# Substitutions in a Nanobody Modelled Against Imm1

A phenylalanine ended the target chain, its ring lying beside a surface of strands and loops. The target was the immunity protein Imm1 from Actinomycetes, possibly a single domain of it, and the binder was a nanobody. All structures and binding effects described here came from computation rather than measurement.

Target sequence: MSREPVLRATSESGDVILDPSEDALFMMFEDLEAGDSTYLIVESLTDATGQTYAQSARNDDGTYIVEYRDGRPDRHFGADAQDMRTAHSLIAGWACEIPGWREDVTWRPVSF

Starting nanobody, numbered sequentially: EVQLVESGGGLVQAGGSLRLSCVASGITRNLYYMAWYRQPPGNERDWVATIHFANIEYADSVKGRFTVSRDNAKNTLYLQMNSLEPEDTATYYCWDDYADIWGQGTLVTVSS

Predicted starting complex, target first:
């Protein structure tokens, strides 16, 4: 493992975590659930373009929007997760490269 | 229930600056995806800028002159407009993706 960080997780509340564990990401999701933060973002630091990241926010109805960008603005996808644990599983799967996160929900393209 | 109210419009000389505000009410915490549009007199509504989580995109015609910012504690989206030109004359609207609603607009008139 490189000693240089490869991921940076940030929240709207100002928290910054380098190379977050699954548990660290879960705690950030708990902040969203409690209303202490509005969103979180996990960025790949090995992509100098800044175009590789995943992010989530809690909707008022208790569902979560989960999005990821796969290296280019035209490769941006979103899904609704039914609850915090599903949203966490998707973000942690993306961040920690755990197989299955792409297949666990139906991703839809997001245009800007 | 959910409402967006724009303010800050007015008459300004070319080269001047204005700051528009869009205050959201009835939304508890989902200001992660919002946009500014404008409708010049007698013309169609044109996209100006989008804020999506931490990502901000601008129309080419306003890049470098306009800046979007957000204050989630006040449920407010801002548009700072600098170096205004007569072609910036329009009614400016904010839009929220979660509720799919528009504000009523605020008129900006830029004189020679």

Each candidate was made from, and compared with, the reference, meaning the best design up to that point. All substitutions were in the binder.

1. T28N, H52N, A54F and Y98R came together. H52 had hydrogen-bonded to target E67 and lain against target F112, and Y98 had rested on target N59. T28 had grazed target D60, and A54 target Y39 and I41. Against the reference, predicted binding was weaker. No reliable pose emerged to explain the loss.

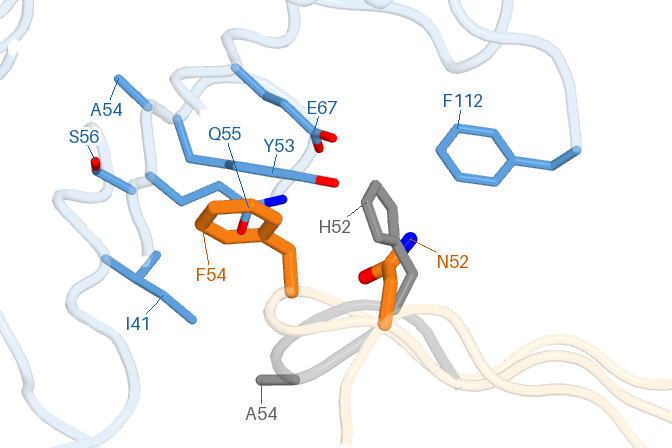
A54F and H52N overlaid on the earlier pose near target I41, E67 and F112, with old side chains gray, new ones orange and target residues blue. Throughout, dashed lines are the polar contacts of just the one model drawn; the description keeps to bonds found in a majority of the models.

2. R29N, H52N, F53K and Y98Q were combined. R29 had lain against target R58, and F53 across target Y39, Q55, S56 and A57, with H52 and Y98 placed as above. The binder ended up binding worse in the prediction. Its placement was uncertain, and no single substitution could be blamed.

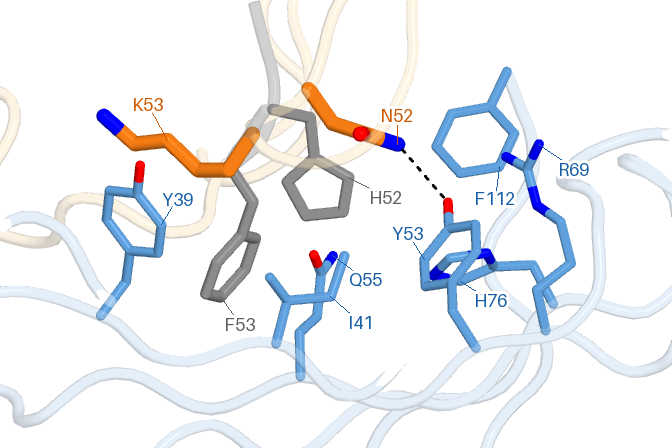
F53K and H52N near target Y39, Q55 and F112.

3. R29Y replaced the CDR1 arginine that sat against the like-charged target R58. The candidate was a predicted regression from the reference. Removing a possible repulsion apparently did not suffice, but without a dependable pose the cause remained unclear.

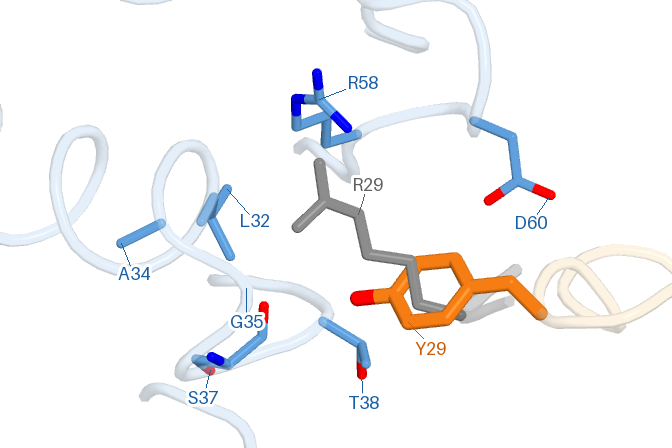
R29Y near target T38, R58 and D60.

4. R29M, N30K, Y32L and A54F came as a set. R29 had touched target R58, N30 target N59, and Y32 target A57 and I65, while A54 had skimmed target Y39 and I41. The computed effect on binding was detrimental. The complex was too uncertain to interpret.

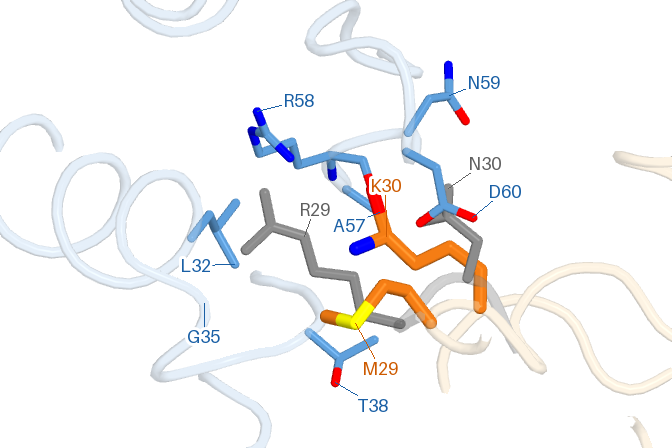
R29M and N30K near target R58, N59 and D60.

5. F53T changed only the CDR2 ring that covered target Y39, Q55, S56 and A57. As a result, predicted affinity decreased. No trustworthy pose was found, but threonine was probably too small and polar to cover the same patch.

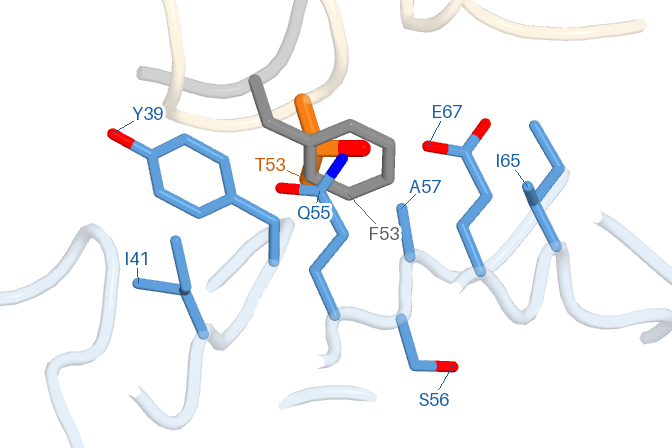
F53T near target Y39, Q55, S56 and A57.

6. Y32L put leucine in place of the CDR1 tyrosine resting on target A57 and I65. Compared with the reference, modelled binding was stronger, and the substitution was kept. Leucine only brushed target Y39, A57 and I65. However, binder R29 and Y33 now reached target I65, and R29 formed a salt bridge with target D80, while Y98 left target N59. The smaller side chain may have let its neighbours settle closer.

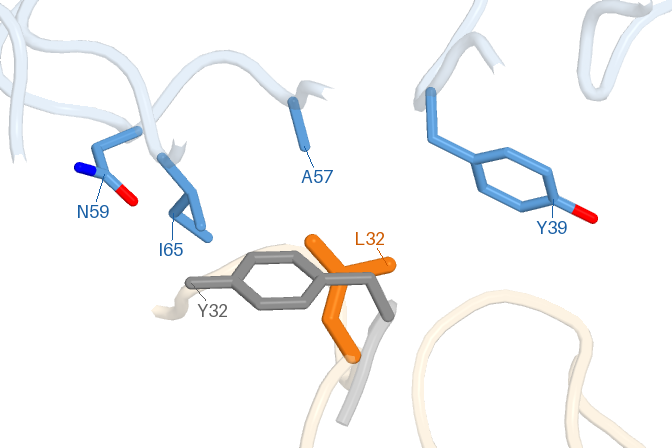
Y32L near target Y39, A57 and I65.

7. F53Y added a hydroxyl to the ring, which by now touched target I65 and E67 as well as Y39, Q55, S56 and A57. The binder was predicted to end up binding worse. It could not be placed reliably; perhaps the hydroxyl lacked room or was costly to bury.

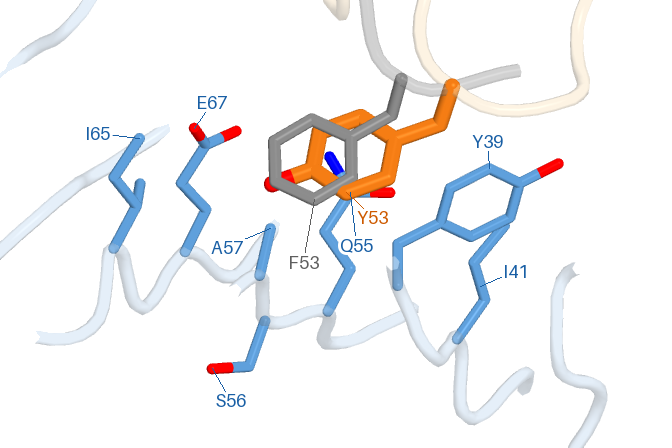
F53Y near target Y39, Q55, I65 and E67.

8. N55R lengthened a CDR2 residue that had made no lasting target contact. This was a computed improvement and became the reference. Arginine lay against target Y53 and hydrogen-bonded to it and to the backbone of target G50. Its added reach apparently outweighed the nearby positive charge of target R69.

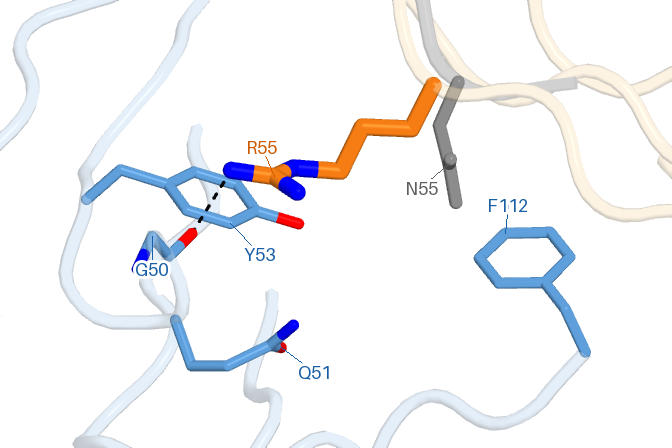
N55R near target G50 and Y53.

9. R29I, N30P, L32M and T50V were made together. R29 had hydrogen-bonded to target N59, touched target I65 and paired with target D80. N30 had rested on target T38, L32 had grazed target T38, Y39, A57 and I65, and T50 had lacked a stable contact. The predicted effect was severely detrimental. No credible pose remained; the lost salt bridge or a proline constraining CDR1 might have contributed.

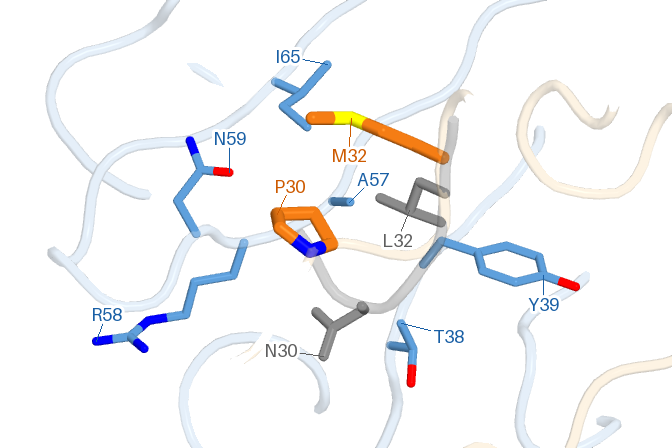
L32M and N30P overlaid on the earlier pose near target T38, Y39 and A57.

10. Y33F removed the hydroxyl from a CDR1 tyrosine that contacted target I65 and E67 and hydrogen-bonded to the latter. Expected affinity increased as a result, and F33 was carried forward. The ring now lay against target V110 and F112, nonpolar partners that plausibly suited it better. Binder L32 settled onto target Y39 and A57. R29 traded its hydrogen bond to target N59 for packing, and R55 lost both its hydrogen bond to target Y53 and its proximity to target R69.

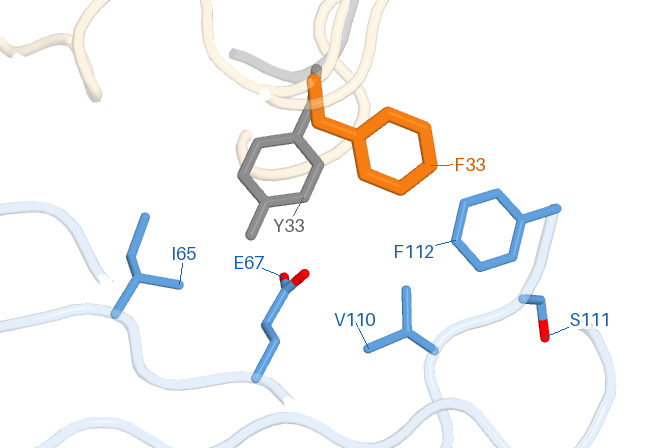
Y33F near target I65, E67, V110 and F112.

11. R55T shortened the side chain lying on target Y53. Relative to the reference, computed binding was weaker. Threonine scarcely reached that ring, which suggested, as the original asparagine had, that length mattered here.

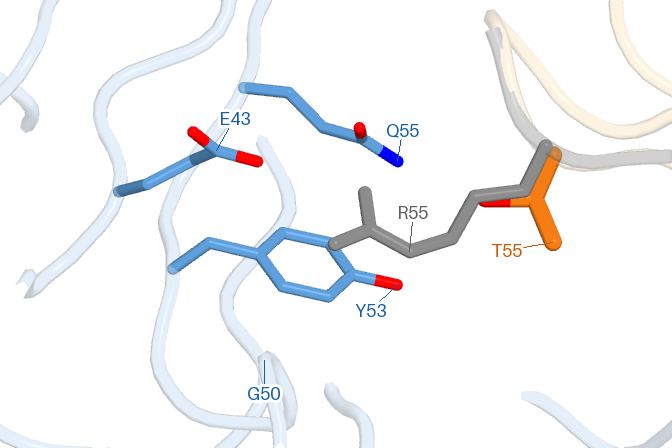
R55T near target G50 and Y53.

12. F53Q put an amide in place of the ring covering target Y39, Q55, S56, A57 and I65. The modelled binder ended up binding far worse. Glutamine hydrogen-bonded to target E67 and the backbone of target S56 and A57, and binder F33 and H52 gained contacts. Yet position 53 lost target Y39, T28 lost its backbone hydrogen bond to target D60, and R29 no longer lay against target N59 and I65. The new hydrogen bonds probably could not repay the lost packing and the cost of stripping water from an amide.

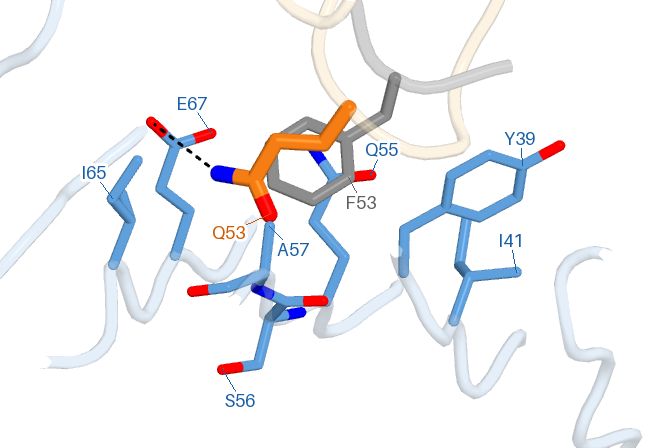
F53Q near target Y39, S56, A57 and E67.

13. R29N, A54D, D97Y and D100K spanned all three CDRs. R29 had touched target N59 and I65 and paired with target D80, and A54 had rested on target Y39. D97 had grazed target S111, while D100 had no steady partner. The candidate was a predicted improvement, and all four substitutions were kept. Y97 lay against target F112, and D54 and F53 both reached target I41. N29 only brushed target N59 and I65, and K100 found no partner. Binder N30 and N72 lost contacts with target T38, and L32 with target A57. The new aromatic contact may have helped, but it was never tested alone.

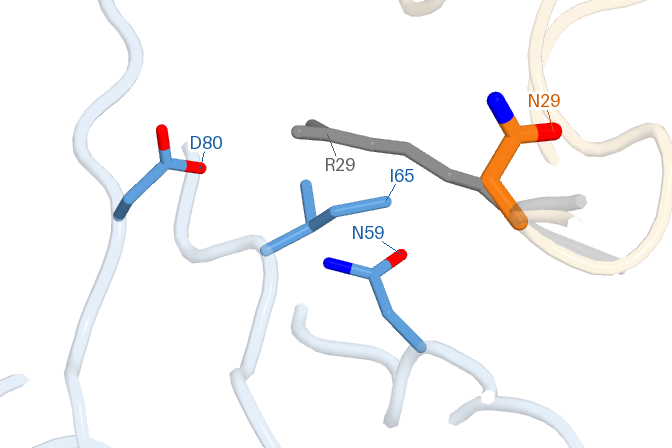
R29N near target N59, I65 and D80.

14. Y98S removed a CDR3 ring that now rested on target I65 and E67 and hydrogen-bonded to the latter. The effect on modelled binding was detrimental. Serine made no lasting contact, presumably being too short, and the return of binder L32 to target A57 did not compensate.

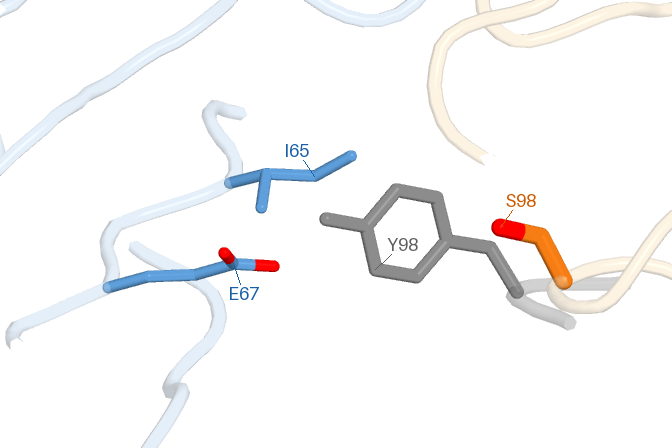
Y98S near target I65 and E67.

15. L32V, F53L, R55F and Y98M were combined. L32 had touched target Y39; F53 target Y39, I41, Q55, S56 and A57; R55 target Y53; and Y98 target I65 and E67. Predicted affinity decreased sharply. With no reliable pose, the loss could not be divided among the four.

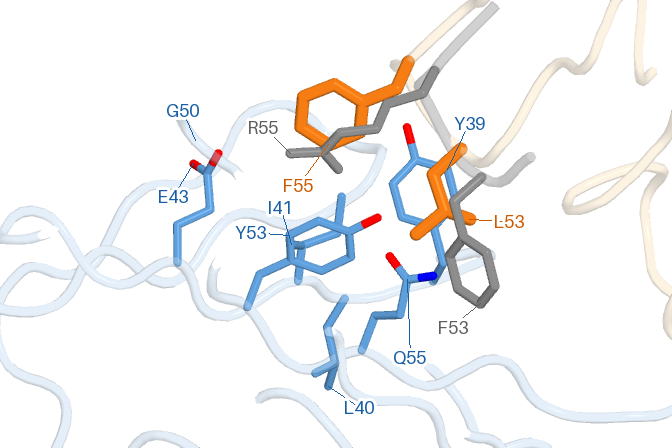
F53L and R55F near target Y39, I41 and Y53.

16. F53V placed a small, branched side chain where the ring had spanned target Y39, I41, Q55, S56 and A57. Against the reference, expected binding was weaker. Valine lost target S56 and A57, and the pose shifted. Binder F33 gained target A57, I65 and E67, but hydrogen bonds from T28 to target D60 and from N30 to the backbone of target R58 disappeared. Nonpolar character without the ring's span seemed insufficient.

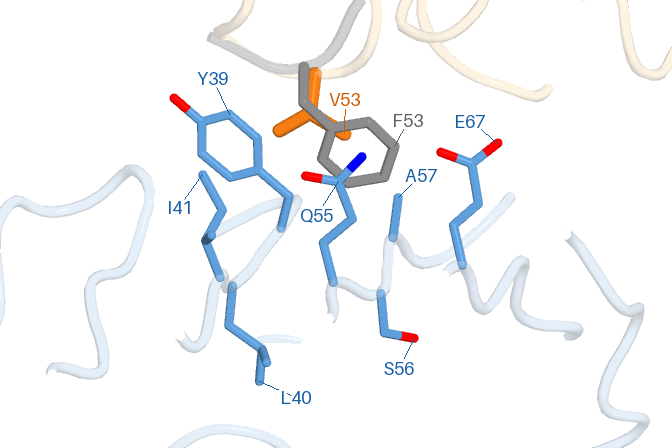
F53V near target Y39, I41, S56 and A57.

17. D54A restored alanine where aspartate had touched target Y39 and I41. The binder was predicted to bind about as well as before, and the reference stood. Alanine kept only target Y39, while binder L32 regained target A57. A54D therefore probably contributed little to candidate 13.

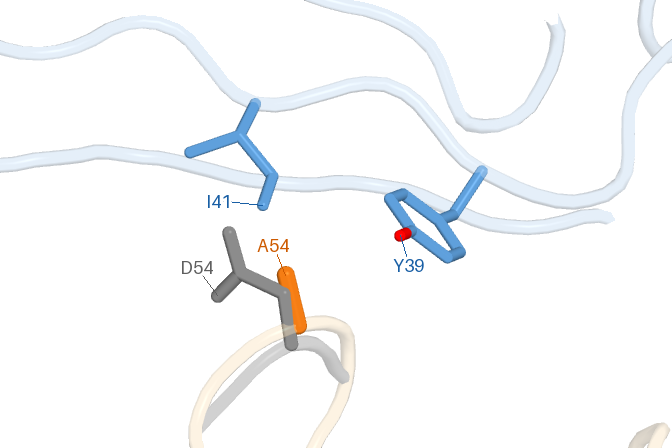
D54A near target Y39 and I41.

18. D54N neutralized the same aspartate beside target Y39 and I41. Computed binding was essentially unchanged from the reference, which was retained. Asparagine kept those contacts, and binder L32 again reached target A57. The negative charge appeared dispensable.

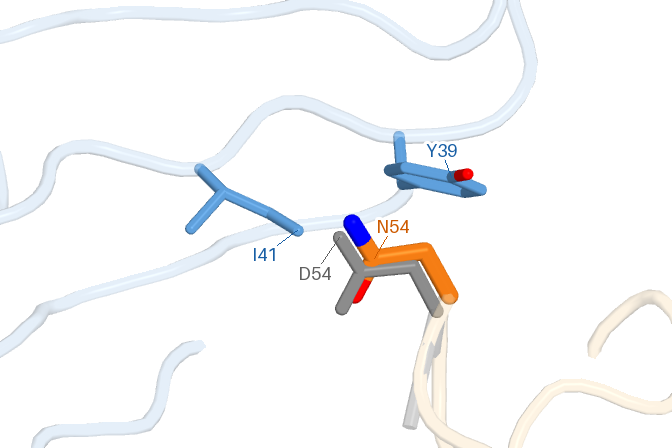
D54N near target Y39 and I41.

Candidate 13 was the best design overall, with far better predicted binding than the start and a confidently modelled interface. It carried R29N, Y32L, Y33F, A54D, N55R, D97Y and D100K.

Final sequence: EVQLVESGGGLVQAGGSLRLSCVASGITNNLLFMAWYRQPPGNERDWVATIHFDRIEYADSVKGRFTVSRDNAKNTLYLQMNSLEPEDTATYYCWDYYAKIWGQGTLVTVSS

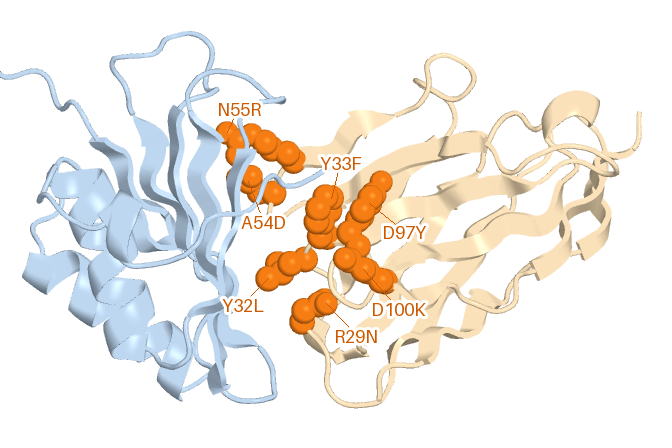
The whole final complex, with the target pale blue, the binder pale orange and side chains that differ from the start as orange spheres.

The predictions favored a binder built around phenylalanine at position 53, spread across target Y39, I41, Q55, S56 and A57. They also favored leucine over tyrosine at 32, phenylalanine at 33 against target V110 and F112, a long arginine at 55 on target Y53, and tyrosine at 98 against target I65 and E67. Binder H52 and Y97 also contacted target F112, H52 hydrogen-bonded to target E67, and I27, T28 and N30 held CDR1 against target R58 and D60, although none of these binder positions was varied alone. Position 54 accepted alanine, aspartate or asparagine. The changes to avoid, by these predictions, were short side chains at 55 or 98 and anything smaller or more polar at 53, even when it offered new hydrogen bonds.